# Side-Chain Choices in a Minibinder for an ArnR1-like Domain

The target was an ArnR1-like winged helix-turn-helix domain-containing protein from Methanocella: MQRKAILLFSDTMAEATVEEKIASYISGNVKRKQILDVLHKNGSETFDSLRKLTRTPKLMLEKVLKDMEEKDVIVRDGDTFTLTENGKKAANVLPKQSTRSGSSRFDANIRREI

The starting design was a helical minibinder of 73 residues: SSSSDTEDELFRVWDRVQRLIDRLPNPDDEDDWVDERLEEAVNGGGDGDDDDSIIEKMIKALQKIIEELEKRL

Co-folded model of the target and the binder:
Amino acid sequence: MQRKAILLFSDTMAEATVEEKIASYISGNVKRKQILDVLHKNGSETFDSLRKLTRTPKLMLEKVLKDMEEKDVIVRDGDTFTLTENGKKAANVLPKQSTRSGSSRFDANIRREI
Amino acid sequence: SSSSDTEDELFRVWDRVQRLIDRLPNPDDEDDWVDERLEEAVNGGGDGDDDDSIIEKMIKALQKIIEELEKRL
Repeated sequence: MQRKAILLFSDTMAEATVEEKIASYISGNVKRKQILDVLHKNGSETFDSLRKLTRTPKLMLEKVLKDMEEKDVIVRDGDTFTLTENGKKAANVLPKQSTRSGSSRFDANIRREI
Repeated sequence: SSSSDTEDELFRVWDRVQRLIDRLPNPDDEDDWVDERLEEAVNGGGDGDDDDSIIEKMIKALQKIIEELEKRL
């Protein structure tokens, strides 16, 4: 079995592997990272606020948020979205990109490695 | 190809659109315009509502937007 740490509360059995998978999943899409960072910084945001802050078209944002909910990274509470515990842990593990929302991560070659 | 590959293409094409829009004088106006074009492309097709079909329609709409933006620049 390739799980690394089972004994920590946040790193019990599947959660250690899930945290790494979530971090990898977030790193694969700039919009996922932007949403994660905004929610980590601000605590909660509405759909409309996320749309403006991430500059993501409505239909694309709907798909990203649905997928992030299915991965247990975010949770919807009425009109707002917040990070789950898994989302918070992923945000702390991932390197903070600069405040360049929408910037290609390939322009910062050293920082593209996570 | 799989929906994962198609979704990755969607975000790559959107990144290209964003870069072109940021070169325009009023990028905020283009955000609303893009939303309208995407909704028309997805709702106007009507043939299938699976995720791959919706993503392909959005990609095609964004590719047309790229062509239009390149003519303006």

The site centred on the target's R55–T56–P57 loop and the helix following it. Target P57, L59, M60 and V64 formed a nonpolar patch, bordered by the positively charged K31, R51, R55, K58 and K63. The binder covered the patch with hydrophobic side chains and met the border mostly with acidic ones.

All structures and outcomes here were computed, so every change in binding is a prediction rather than a measurement. Each candidate carried one or more swaps in the binder and was compared with the parent, the best design up to that point.

## The nonpolar patch and its border

The first candidate carried I54Y in helix 3, where the isoleucine only grazed target K63. It was level with the parent by the score and was not kept. The tyrosine brushed target L59 and E62, apparently exchanging one marginal contact for others.

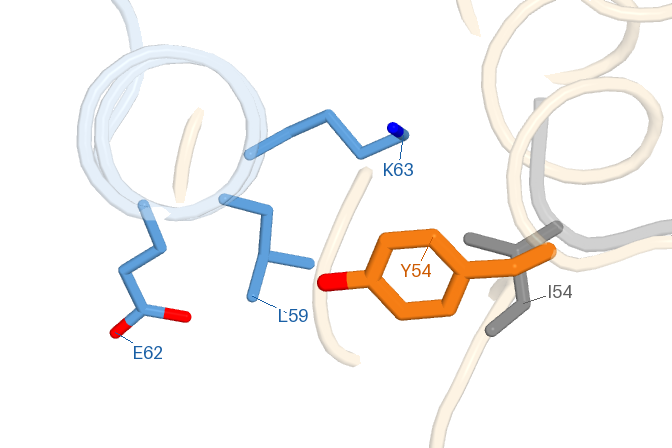
I54Y beside target L59, E62 and K63, with the old side chain in gray, the new one in orange and target residues in blue. In every panel, a dashed line is a polar contact in that particular model; some don't hold up in repeat predictions, and the text doesn't count them.

Q18Y replaced a helix 1 glutamine that was hydrogen-bonded to target K31. The swap was expected to reduce affinity greatly and was discarded. No reliable bound arrangement emerged, so the cause is uncertain, but a rigid ring may have fitted poorly where a flexible polar chain had reached the lysine.

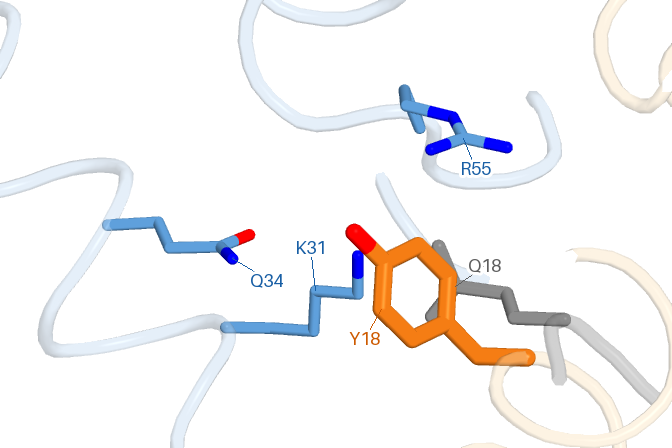
Q18Y with target K31, Q34 and R55.

L10M/L62H changed two leucines, of which L10 rested on target M60 and L62 scarcely reached it. This candidate was inferior by the score, and the parent stood. Both new side chains lay against M60, and binder W14 gained contact with target K31, so lost contacts do not explain the result. Placing polar histidine against a nonpolar surface may have been costly, but neither swap was tested alone.

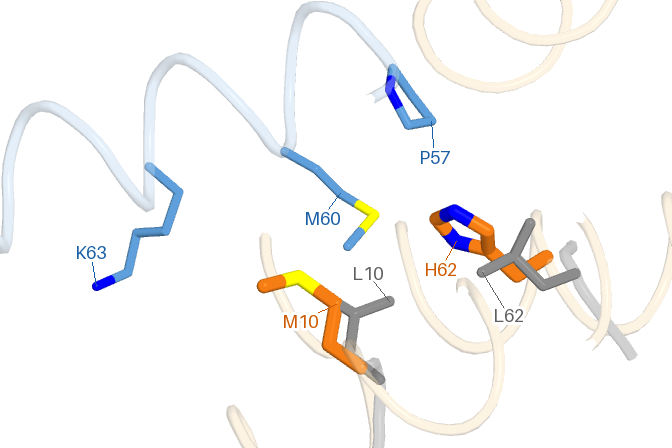
L10M/L62H with target P57, M60 and K63.

## Around the target loop

I21Y enlarged a helix 1 residue lying just within reach of target R55. Predicted affinity was essentially unchanged, and the isoleucine stayed. The tyrosine engaged R55 no more closely. Elsewhere, binder V34 met target P57 while binder D31 lost its salt bridge to R55, changes that may have offset each other.

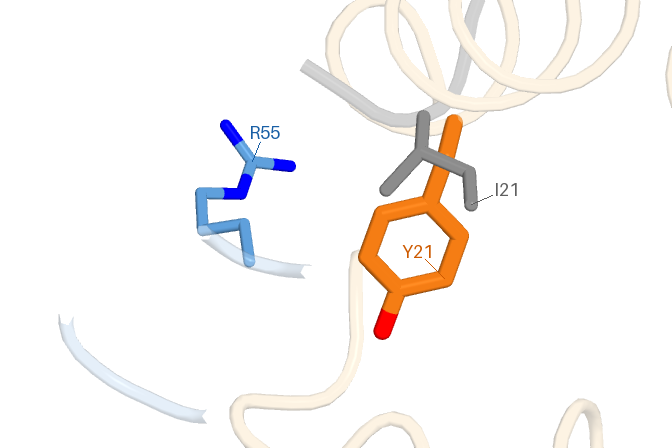
I21Y with target R55.

D35Y/L38V altered helix 2. Binder D35 had formed a salt bridge with target R51 and a hydrogen bond to the backbone of target K58, and both D35 and L38 had leaned on target P57. The pair was far inferior by the score and was dropped. The complex could not be modelled with confidence. Removing an anchoring carboxylate, adding a bulky ring and shortening a hydrophobic neighbour could each have contributed.

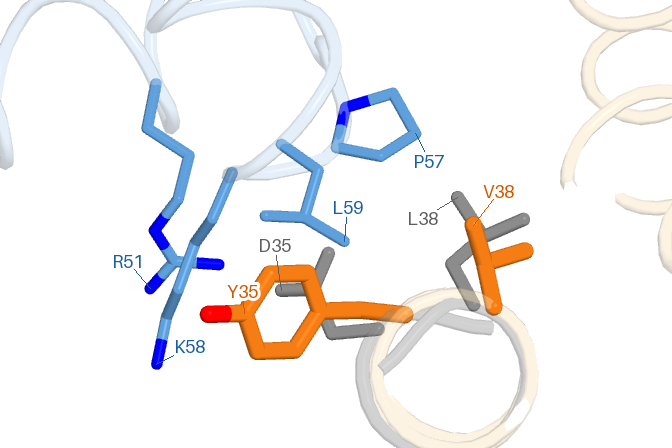
D35Y/L38V laid onto the parent's pose, with target R51, P57, K58 and L59.

P27W replaced a helix 2 proline that made only glancing contact with target R55. The candidate tied with the parent and was set aside. The tryptophan did settle against the arginine, a reminder that an added contact need not improve predicted binding.

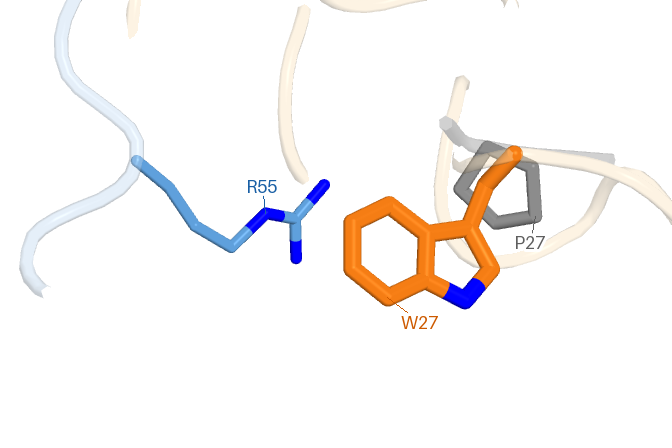
P27W with target R55.

V42N put a polar amide in place of a valine that sat against target L59. Little change in affinity was expected, and the valine was retained. Asparagine kept the contact, which suggests a position exposed enough to accept either chemistry.

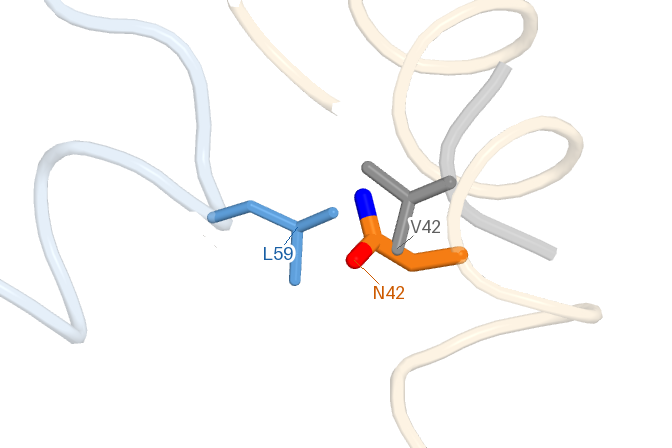
V42N with target L59.

D35E added a methylene to the aspartate that engaged target R51, P57 and the K58 backbone. It was expected to reduce affinity and was not adopted. Glutamate kept the backbone hydrogen bond and lay against P57 and K58, but the salt bridge to R51 disappeared, as did the contact between binder E39 and target L59. Since the charge was the same, the shorter reach of aspartate probably mattered, a reading also consistent with D35Y/L38V.

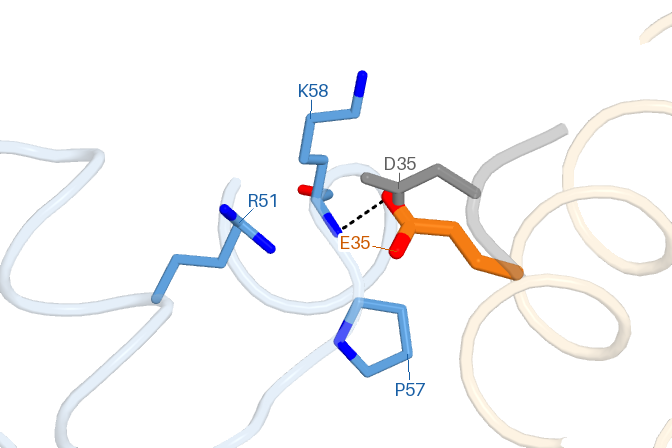
D35E with target R51, P57 and K58.

## Binder helices 1 and 3

R19M removed a positive charge from helix 1, at a residue with no lasting contact with the target. The score did not separate it from the parent, which remained in place. Methionine found no steady partner either, so the position probably lay outside the interface.

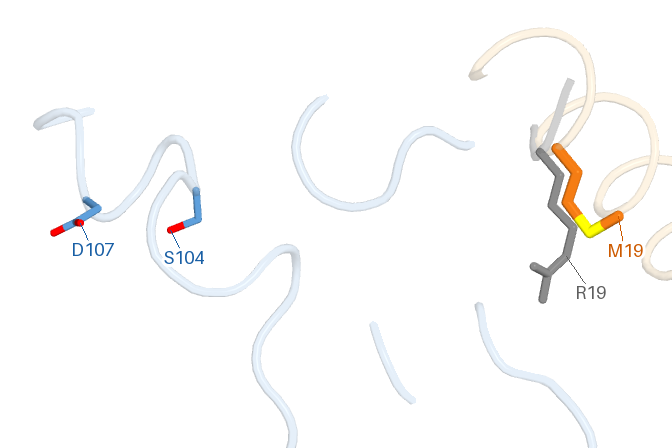
R19M with target S104 and D107.

W14I/I54E combined swaps in both helices. Binder W14 had covered target P57 and M60 and hydrogen-bonded to the backbone of target R55, whereas I54 merely skimmed target K63. The candidate was inferior by the score and was rejected. I14 still touched P57 and M60 but could not supply the hydrogen bond, binder L10 lost its hold on M60, and E54 had no stable partner. These losses make position 14 the likelier cause, although the pair does not prove it.

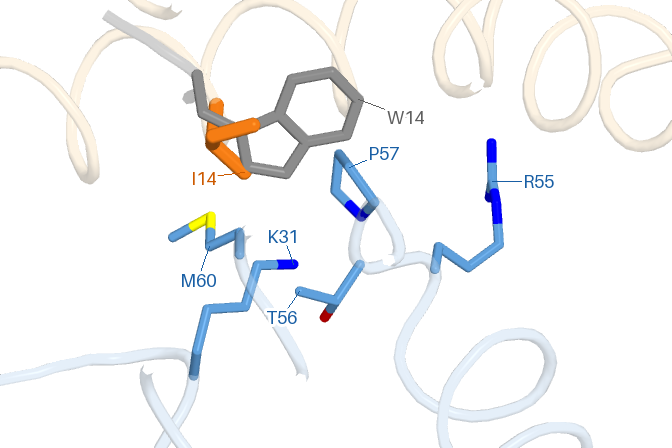
W14I with target K31, R55, T56, P57 and M60.

D51S/I54E moved a negative charge along helix 3. Binder D51 had been salt-bridged to target K63, with I54 at the fringe of the same lysine. Affinity was expected to stay about the same, and neither swap was kept. E54 took over the salt bridge while S51 hardly reached K63, and binder E7 no longer sat close to the like-charged target D67. The lysine seemed to accept an acidic partner from either position.

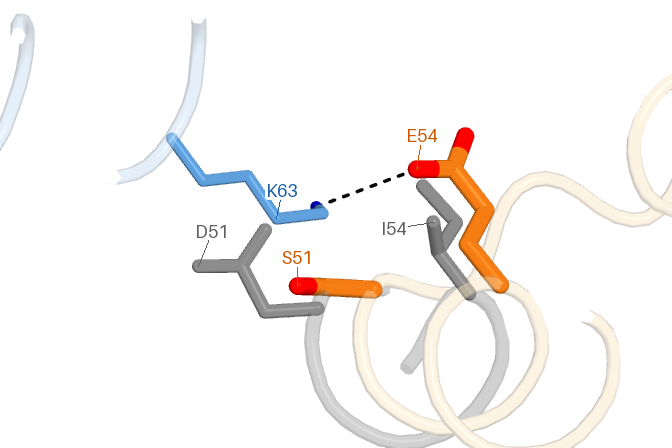
D51S/I54E with target K63.

## Facing target R51, R55 and K31

D32E lengthened a helix 2 aspartate that had only faint contact with target R51. It was equivalent by the score, leaving the parent unchanged. The glutamate made no persistent contact, so there was apparently little to lose and nothing gained.

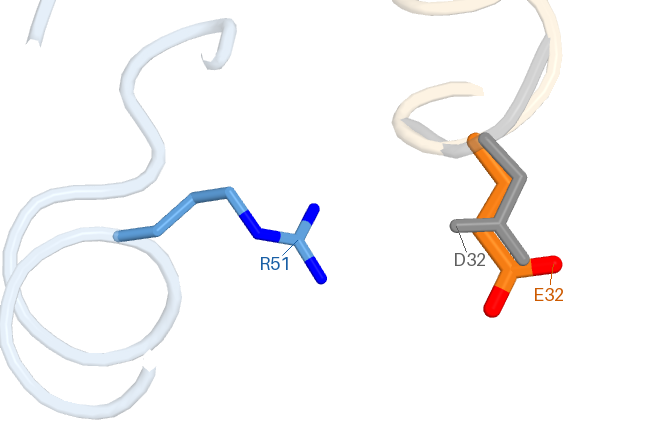
D32E with target R51.

D31E made the same extension at the adjacent aspartate, which formed a salt bridge with target R55. This swap was expected to enhance affinity, and the candidate became the parent. Glutamate preserved the salt bridge and also lay against the arginine, so the extra methylene probably added packing without sacrificing the charge pair. The same conservative swap had thus given different outcomes at binder positions 31, 32 and 35.

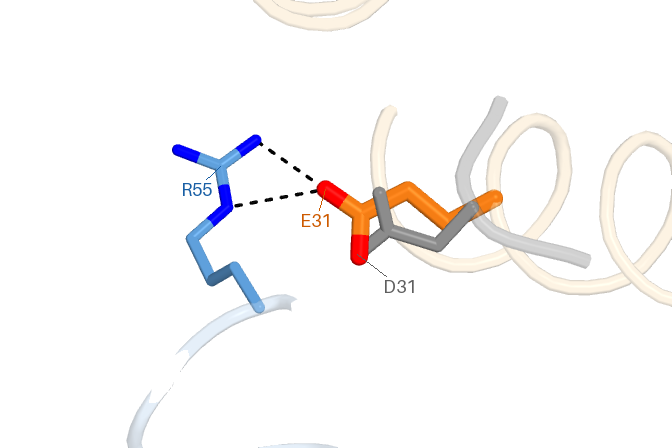
D31E with target R55.

W14Y/Q18E was made on the parent carrying E31. There, binder W14 contacted target P57, M60 and the R55 backbone, and Q18 rested against R55. The pair was superior by the score, and both swaps were carried forward. Y14 retained the backbone hydrogen bond and the nonpolar contacts while also reaching target K31, and E18 formed salt bridges with both K31 and R55. Tyrosine, like tryptophan and unlike isoleucine, combines a ring with a hydrogen-bond donor. Glutamate keeps the shape of glutamine and adds a charge suited to its basic neighbours. Either swap, or both, could have produced the gain.

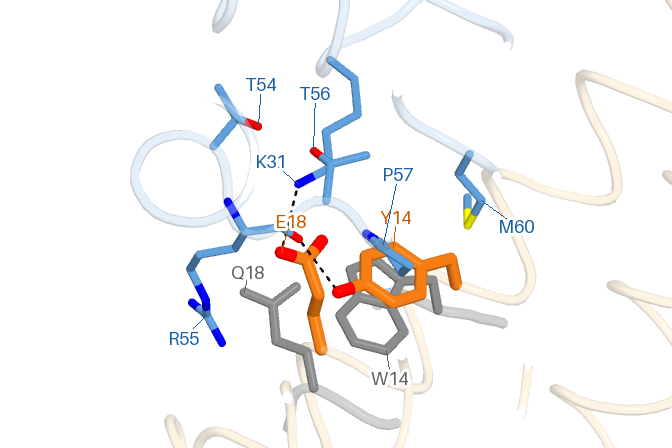
W14Y/Q18E with target K31, T54, R55, T56, P57 and M60.

F11M replaced the helix 1 phenylalanine nestled among target N29, K31, M60 and V64. A large reduction in affinity was expected, so F11 stayed. Methionine touched the same residues, and the contacts alone therefore do not account for the loss. A flat, rigid ring may have filled this space better than a narrow, flexible chain.

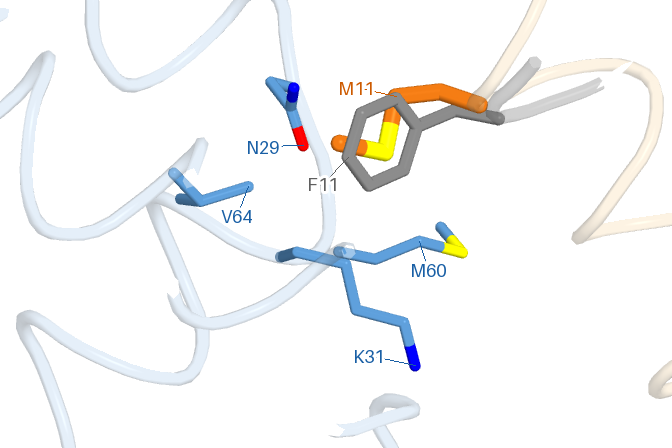
F11M with target N29, K31, M60 and V64.

E31F exchanged the glutamate that lay against target R55 and paired with its charge for an uncharged ring. Superior by the score, this candidate became the new parent. The salt bridge was gone, but F31 spread across target R51, R55, T56 and P57. Binder I21 also closed onto R55, and binder E7 was no longer near target D67. Aromatic rings can stack favorably with arginine and proline, and the progression from aspartate through glutamate to phenylalanine suggests that surface coverage mattered more than charge here.

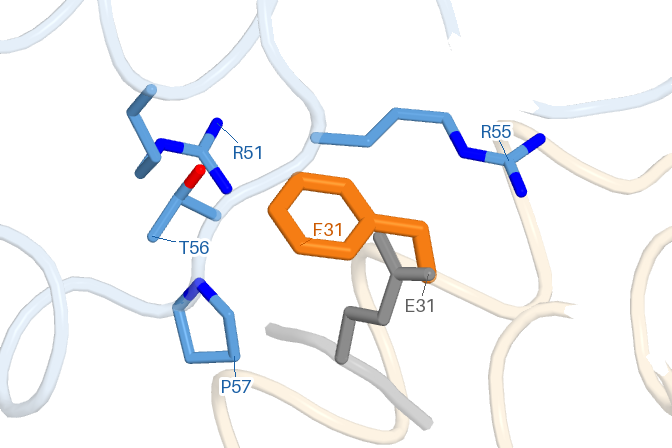
E31F with target R51, R55, T56 and P57.

D22Y/I55W introduced aromatic residues at binder D22, which was salt-bridged to target R55, and binder I55, which touched target K63. The pair was expected to reduce affinity and was not retained. Binder W55 kept the contact with K63, but Y22 scarcely met the arginine. Target R55 gained a salt bridge with binder D28 while losing its bridge to E18 and its contact with I21. Binder F31 also left target R51, and binder E7 again approached target D67. Disruption around R55 is a plausible cause, though the effects of the two swaps cannot be separated.

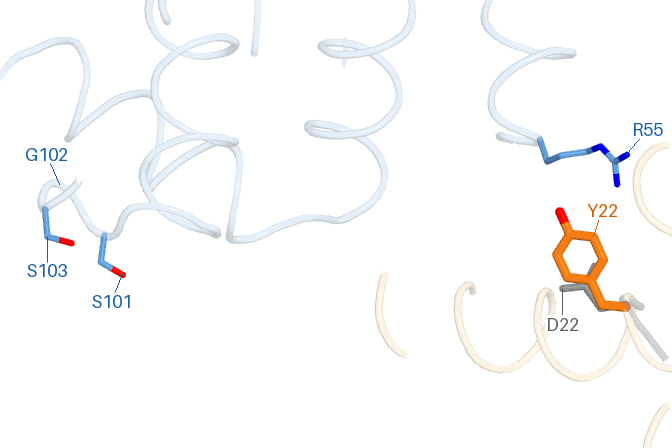
D22Y with target R55, S101, G102 and S103.

## The interface as a whole

The best design was the E31F candidate, which differed from the start by W14Y/Q18E/D31F. It was far superior to the starting design by the score, and its interface was predicted with confidence.

Its sequence was: SSSSDTEDELFRVYDRVERLIDRLPNPDDEFDWVDERLEEAVNGGGDGDDDDSIIEKMIKALQKIIEELEKRL

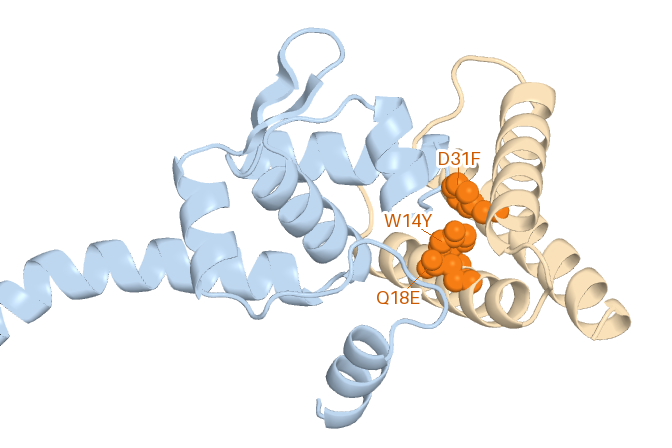
The whole final complex, with the target in pale blue, the binder in pale orange and the W14Y/Q18E/D31F side chains as orange spheres.

The predictions favored a binder with aromatic residues at the centre of the interface: phenylalanine at position 11 against target M60 and V64, a ring at 14 able to hydrogen-bond to the target R55 backbone, and phenylalanine at 31 across the target loop. Binder L10, L38, V42 and M58 completed the cover over the nonpolar patch.

Around that centre, they favored acidic side chains of suitable length: glutamate at 18 between target K31 and R55 (tested only together with Y14), aspartate at 22 beside R55, and aspartate at 35 linking target R51 to the K58 backbone. Binder positions 19, 21, 27, 32, 42, 51 and 54 each tolerated a swap without evident benefit.

The predictions argued against replacing the ring at 11 with a flexible chain, putting a bulky ring at 18 or lengthening the side chain at 35. Less certainly, because the evidence came from paired swaps, they also argued against removing the hydrogen-bond donor at 14, giving up the charge at 22 or placing a polar residue at 62 against target M60.